# Reshaping a minibinder for a GUN4-like protein

The starting design is a 91-residue minibinder that lays its strands against a GUN4-like domain-containing protein from Chlamydomonas.

Target sequence: MAVRVAAGKLDSVSLFGGDTASLLGGSQVVEKKRSCKDAVMEVELGTTVGIDYTALRDHLANGAFREAEDETRALLIKLAGSEAVKRNWVYFTEVKNISVTDFQTLDNLWKAASNNKFGYSVQKEIWMQNQKRWPKFFKQIDWVQGENNNYRKWPMEFTYSLDAPRGHMPLTNALRGTQLFQAIMEHPAFDKTSTSKTLDQKAAESAGRTASLF

Starting binder: SEEEKVLNLAKETLKELFKIDDVEVTLLSSNLDEVTIGGEDTAIAQSKKIKVKGEEKPYVADVFTLVSRDENGELILEVIEVDLFDAEDFE

On the binder's fourth strand, Glu81 and Asp83 hydrogen-bond to the target's helical Thr178–Gln179 segment, and Phe85 rests against Trp134, Pro135 and Thr178. From the third strand, Phe64 covers target loop residues Tyr151 and Leu175–Gly177, while Asp62 hydrogen-bonds to Tyr151. Binder Asp89 forms a salt bridge with target Arg133.

All structures and binding effects here are computed predictions, not experimental measurements. Each variant is made from the best design so far and compared with it.

## L28D, I80V, F85M and E88P

Q: What do these replacements do to predicted affinity?

A: They lower it, and the binder docks differently. Loop residue 28 trades contact with target Tyr151 for a salt bridge to Arg176, and Val80 on the fourth strand reaches target Arg73 and Trp154. Met85 abandons the Trp134–Pro135 patch, and loop residue 88 stops grazing Arg133. The new contacts apparently cannot repay the lost ones.

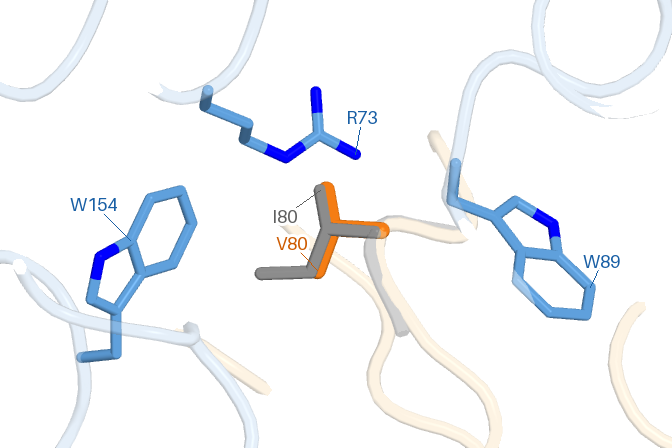
I80V near target Arg73, Trp89 and Trp154, with the old binder overlaid on the new pose (old side chain gray, new orange, target residues blue). Each close-up shows one of several predicted models, with close polar atoms joined by dashes; the text counts only contacts that most of the models share.

## T13F and D89Y

Q: Should this pair be considered a gain-of-binding variant?

A: No, it is predicted to lose binding badly, with no reliable placement on the target. Thr13, in the first helix, only brushed target Val3. Loop residue Asp89 paired with target Arg133, and uncharged tyrosine cannot make that salt bridge, although either replacement could be responsible.

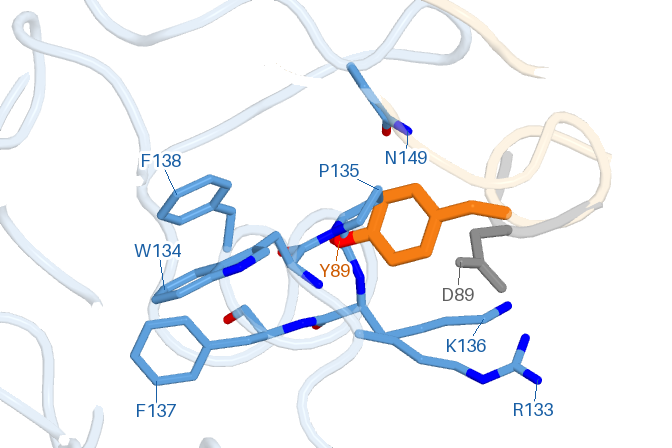
D89Y overlaid on the earlier pose, near target Arg133, Trp134 and Pro135.

## L9W, E40W, T42I and F85V

Q: What is the predicted effect on binding?

A: Negative, strongly so. Helix position 9 stays off the target, while loop position 40 and second-strand position 42 lose their faint contacts. The binder shifts and gains hydrogen bonds to target Trp154 and Thr178, but Val85 retains only Pro135. Valine is probably too small to span the patch that phenylalanine covered.

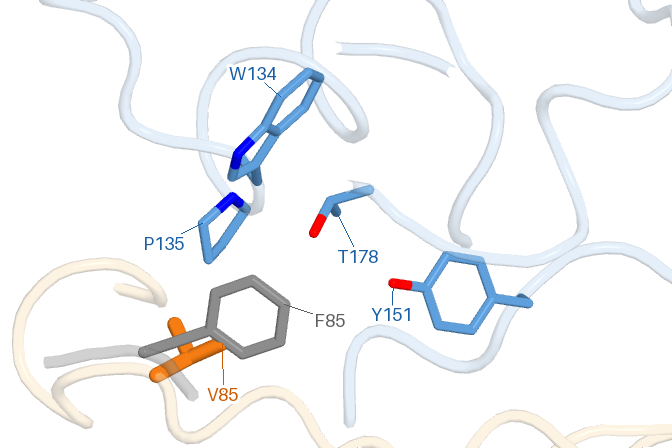
F85V beside target Trp134, Pro135 and Thr178.

## L28M, D62K and E81A

Q: Would this variant be a stronger or a weaker candidate?

A: Much weaker, the prediction suggests, and differently docked. Met28 leaves target Tyr151, and Lys62 merely grazes the ring that aspartate hydrogen-bonded to. Ala81 touches target Leu175 but has no carboxylate for the backbone of Thr178 and Gln179. Several attachments fail together, so none takes sole blame.

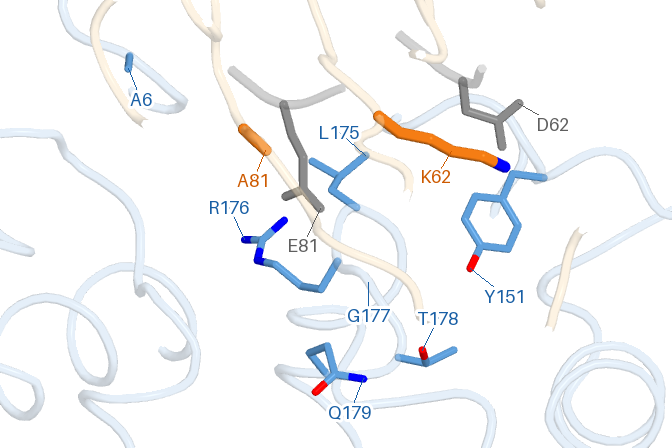
E81A and D62K with target Tyr151 and Leu175–Gln179.

## Q46R

Q: What does Q46R do to predicted affinity?

A: It raises it. Gln46, on the second strand, hardly reached target Asn148. Arginine hydrogen-bonds to the backbone of Asn148 and Asn149, plausibly because its longer side chain delivers donors to the loop's carbonyls. The binder adjusts its position, and its Asp62 settles against Tyr151. This becomes the best design so far.

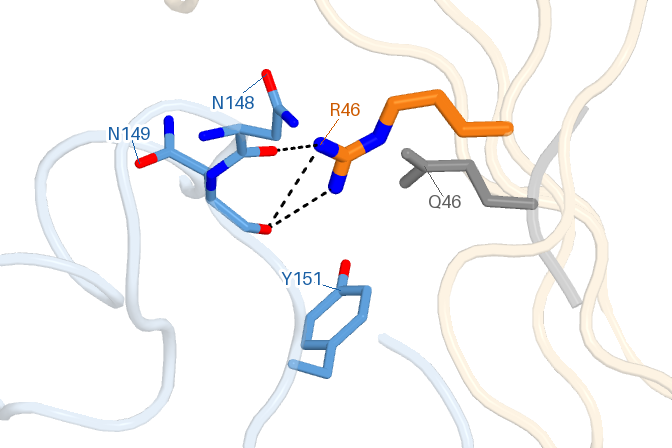
Q46R beside target Asn148, Asn149 and Tyr151.

## E81D, L84F and F90E

Q: Should we expect a gain of binding?

A: No, a large loss is predicted, with a different docking arrangement. The shorter Asp81 bonds to target Asn173 instead of the Thr178–Gln179 backbone, suggesting that charge alone is insufficient. Fourth-strand position 84, previously marginal, now meets target Tyr91, Phe92 and Gln179. Loop residue Glu90 gives up phenylalanine's contact with Pro135 and Asn149.

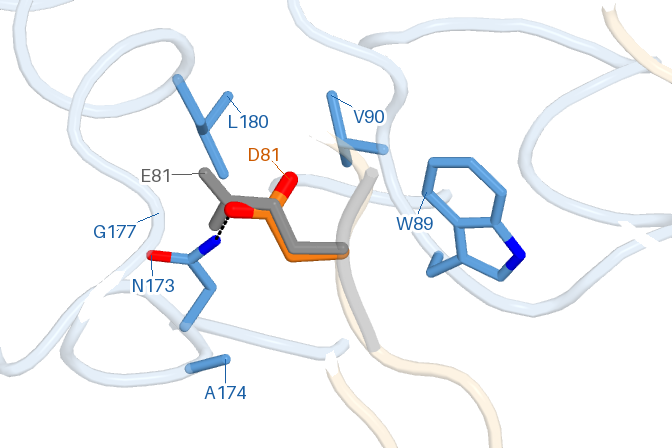
E81D near target Asn173, Ala174 and Gly177, with the old binder overlaid on the new pose.

## E34W, E40Q and D62I

Q: How is binding expected to respond?

A: Negatively. Loop position 34 stays away from the target. Gln40 hydrogen-bonds to target Trp89, giving up the salt bridge that Glu40 makes with Arg176 in the best design so far. Ile62 still touches Tyr151 but cannot hydrogen-bond, and binder Arg46 releases Asn149. These polar losses may outweigh the contacts gained by binder Leu28 and Val35.

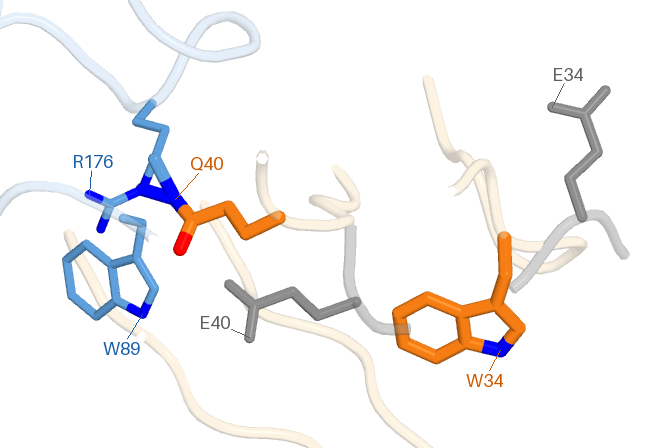
E40Q and E34W, with target Trp89 and Arg176 and the old binder overlaid on the new pose.

## I80Y

Q: Would I80Y make a stronger or a weaker candidate?

A: Neither; it is predicted to be about equivalent. Isoleucine skimmed target Arg176, and the larger tyrosine only skims Leu175 and Arg176. The binder's Glu40 salt bridge disappears, as do contacts from Ile44 and Phe64 to target Leu175. The replacement is not kept.

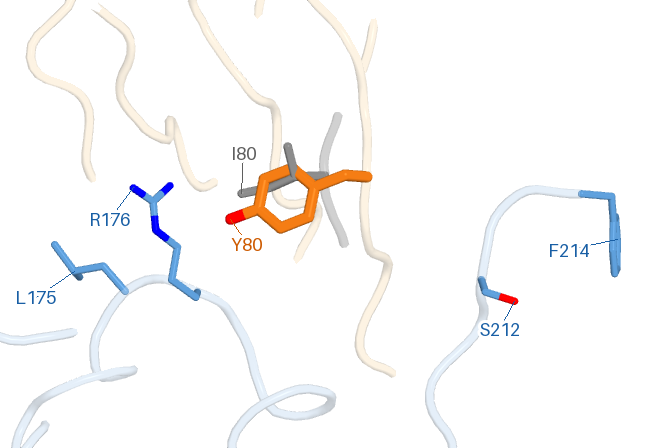
I80Y near target Leu175 and Arg176.

## S29N, V35I and E78L

Q: What do these replacements do to modelled affinity?

A: They raise it. Loop residue Asn29 hydrogen-bonds to the backbone of target Tyr151, which serine did not engage. Loop position 35 remains out of contact, and fourth-strand Leu78 just reaches target Phe214. Binder Val79 and Ile80 pick up Trp89 and Leu213, while Ile44 loses Leu175. The new hydrogen bond may help, but is not tested alone. All three are carried forward.

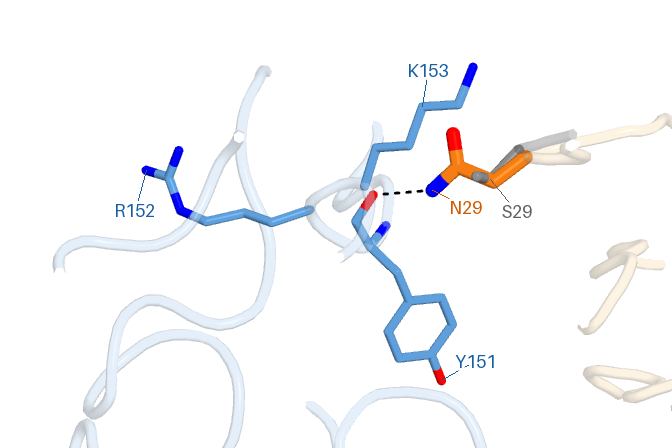
S29N beside target Tyr151, Arg152 and Lys153.

## D83P

Q: Should D83P be considered a gain-of-binding variant?

A: No, the predicted loss is large, and no dependable complex emerges. Asp83 hydrogen-bonded to both the backbone and the side chain of target Thr178. Proline can replace neither interaction and, lacking a backbone NH, may also disrupt the binder's fourth strand.

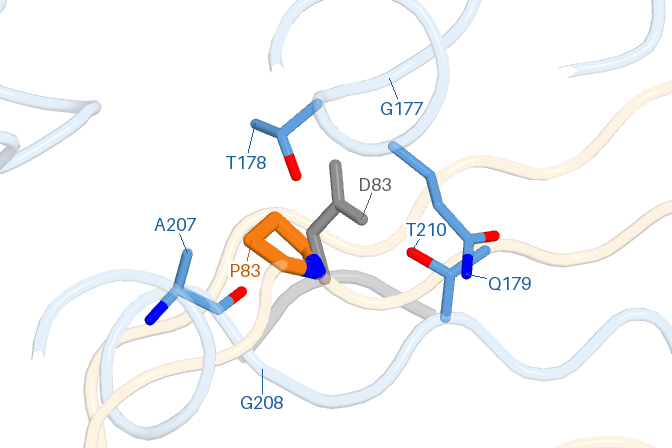
D83P overlaid on the earlier pose, beside target Gly177, Thr178 and Gln179.

## I37P, E40M, D41Q and I80Y

Q: What is the computed effect on binding?

A: Positive. Loop position 37, previously unengaged, now nestles its proline against target Arg73, Trp154 and Leu175, with a backbone hydrogen bond to Arg73. Met40 lies against Trp89, which glutamate only brushed, while Gln41 loses a faint touch on Leu175. Tyr80 exchanges Leu213 for glancing contacts around Arg176.

As the binder shifts, its Thr36 gains Leu175, though Asn29, Thr42 and Val79 lose contacts. Since I80Y alone was neutral, the loop's new nonpolar contacts are a plausible explanation. All four are carried forward.

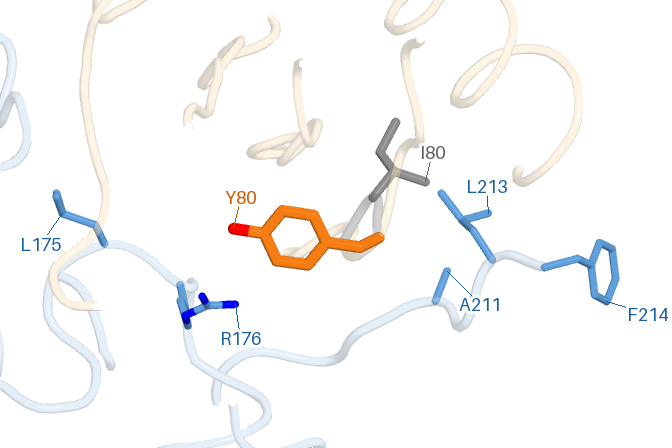
I80Y near target Leu175, Arg176 and Leu213.

## T36E, F64Y, E81R and D89V

Q: Would this be a stronger or a weaker candidate?

A: Far weaker, by prediction, with no trustworthy pose. Glu36 brings charge to a contact with target Leu175, and Tyr64 adds a hydroxyl near Arg176 and Gly177. Arg81 reverses the charge facing the Thr178–Gln179 backbone, and Val89 cannot pair with Arg133. Any of these could contribute.

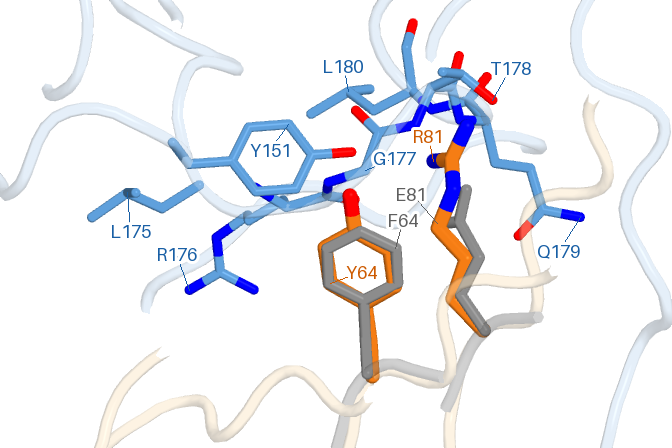
E81R and F64Y overlaid on the earlier pose, with target Tyr151 and Leu175–Gln179.

## R46S and F90T

Q: What does this pair do to predicted affinity?

A: It lowers it sharply, leaving the binder's position uncertain. Ser46 is probably too short to reach the target's Asn148–Asn149 backbone, and Thr90 offers much less surface than phenylalanine to Pro135 and Asn149. Both thus remove side chains serving the same target loop.

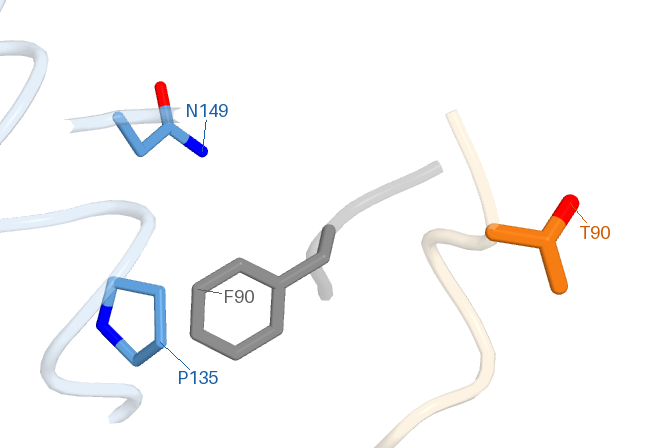
F90T overlaid on the earlier pose, beside target Pro135 and Asn149.

## D83Q, L84I and F85N

Q: Is this fourth-strand variant expected to gain binding?

A: No, it is predicted to lose binding. Gln83 touches target Trp134 and Thr178, but hydrogen-bonds to Tyr151 instead of Thr178. Position 84 stays out of contact, and Asn85 keeps only Pro135. The binder slides, gaining bonds through Asn29 and Ser30 while Thr36 and Pro37 leave target Leu175. A poorer hold around Thr178 may explain the loss.

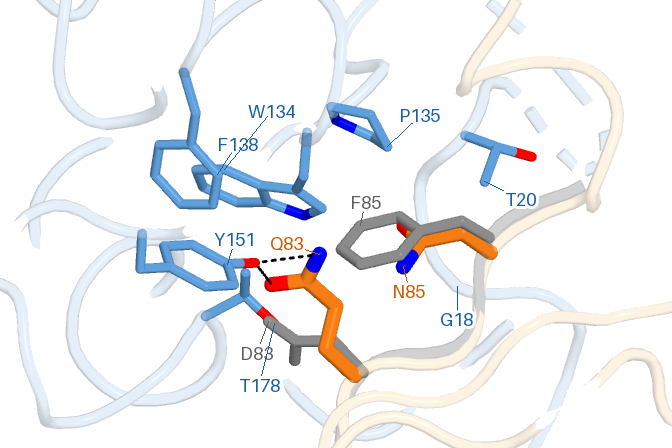
D83Q and F85N near target Trp134, Pro135, Tyr151 and Thr178, with the old binder overlaid on the new pose.

## P37V, G38H and V82A

Q: What is the predicted effect?

A: Neutral. Val37 keeps target Leu175 and adds Arg176, but releases Arg73 and Trp154. Its loop neighbour His38 leans on Arg73 and Arg176 and hydrogen-bonds to Thr172's backbone, whereas glycine made only fleeting contact. Fourth-strand Ala82 gains a backbone bond to target Ala211. Gains and losses seem to cancel, and the variant is not kept.

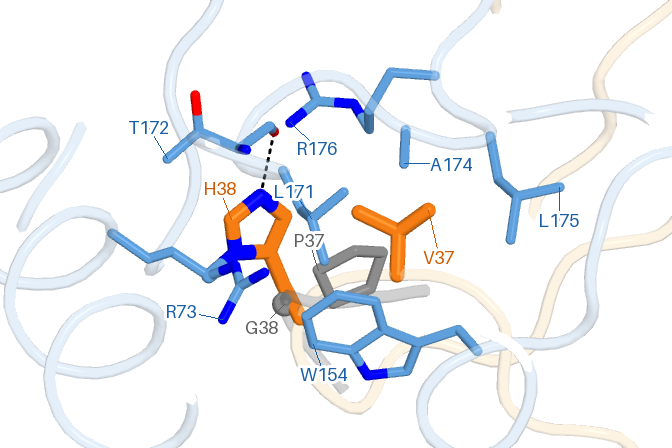
G38H and P37V with target Arg73, Trp154, Thr172, Leu175 and Arg176.

## I35V and L78E

Q: Would these replacements make a stronger or a weaker candidate?

A: Stronger, the prediction suggests. Both restore starting residues. Position 35 grazes target Trp154 either way, and position 78 has no lasting target contact before or after, so the contacts do not explain the gain. This becomes the best design so far.

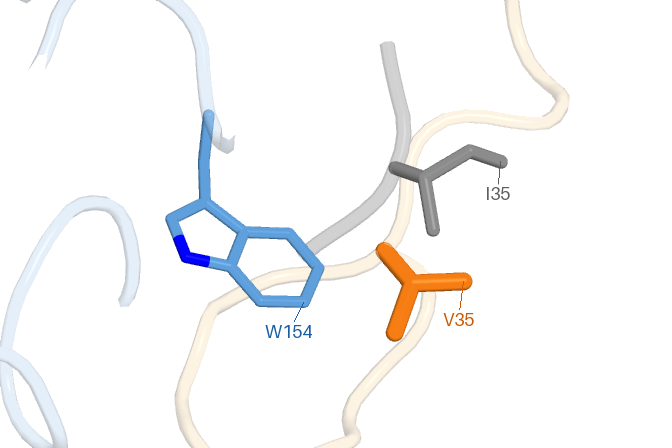
I35V beside target Trp154.

## F64D, E81Q and F85I

Q: What do these replacements do to predicted affinity?

A: They lower it greatly, and no credible pose is found. Asp64 removes the ring lying over target Arg176 and Gly177. Gln81 keeps glutamate's length but loses its charge at the Thr178–Gln179 backbone, and Ile85 removes the ring against Trp134 and Pro135. Their separate costs are unknown.

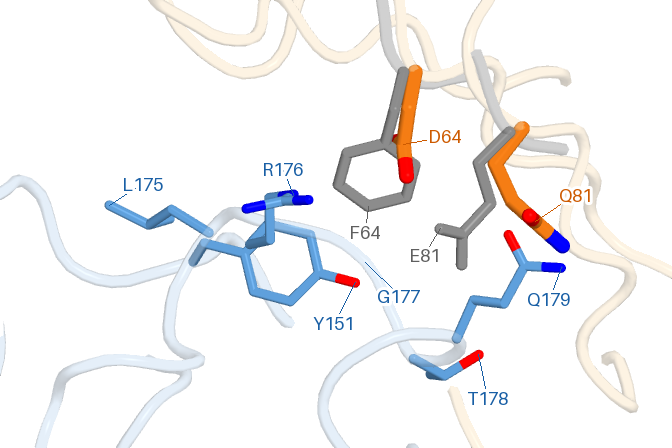
E81Q and F64D overlaid on the earlier pose, with target Tyr151 and Leu175–Gln179.

## The final design

The overall best is the I35V and L78E variant, which differs from the start by S29N, I37P, E40M, D41Q, Q46R and I80Y. It is predicted to bind far better than the start, with a confidently modelled interface.

Final binder: SEEEKVLNLAKETLKELFKIDDVEVTLLNSNLDEVTPGGMQTAIARSKKIKVKGEEKPYVADVFTLVSRDENGELILEVYEVDLFDAEDFE

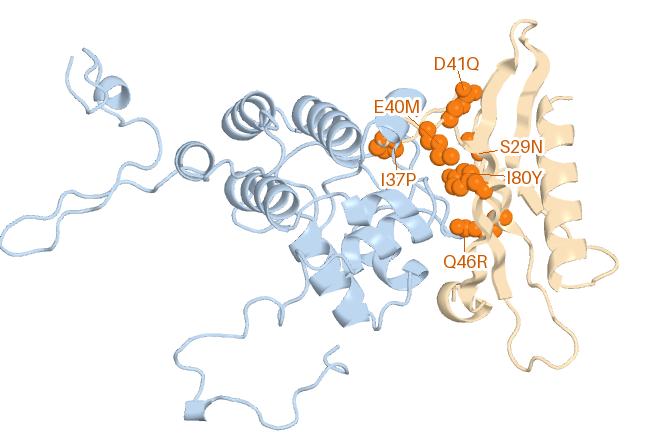
The final complex, with the target pale blue, the binder pale orange and side chains that differ from the start as orange spheres.

## What this target wants

The predictions favor binder carboxylates, Glu81 and Asp83, facing the target's Thr178–Gln179 backbone, flanked by aromatic rings: Phe64 over Arg176 and Gly177, Phe85 against Trp134 and Pro135, and Phe90 against Pro135 and Asn149. They also favor a long hydrogen-bond donor, Arg46, at the target's Asn148–Asn149 loop, an acceptor, Asp62, at Tyr151, and acidic residues 88 and 89 beside Arg133.

Nonpolar contact from binder Leu28 and Ile44 suits target Tyr151, as do Pro37 at the Trp154–Leu175 surface and Met40 at Trp89, although positions 37 and 38 tolerate alternatives.

The predictions argue against proline at binder position 83, against shortening, neutralizing or reversing Glu81, and against giving up the phenylalanines. Only Q46R, I80Y and D83P were tested alone, so the other preferences are inferred from combined replacements.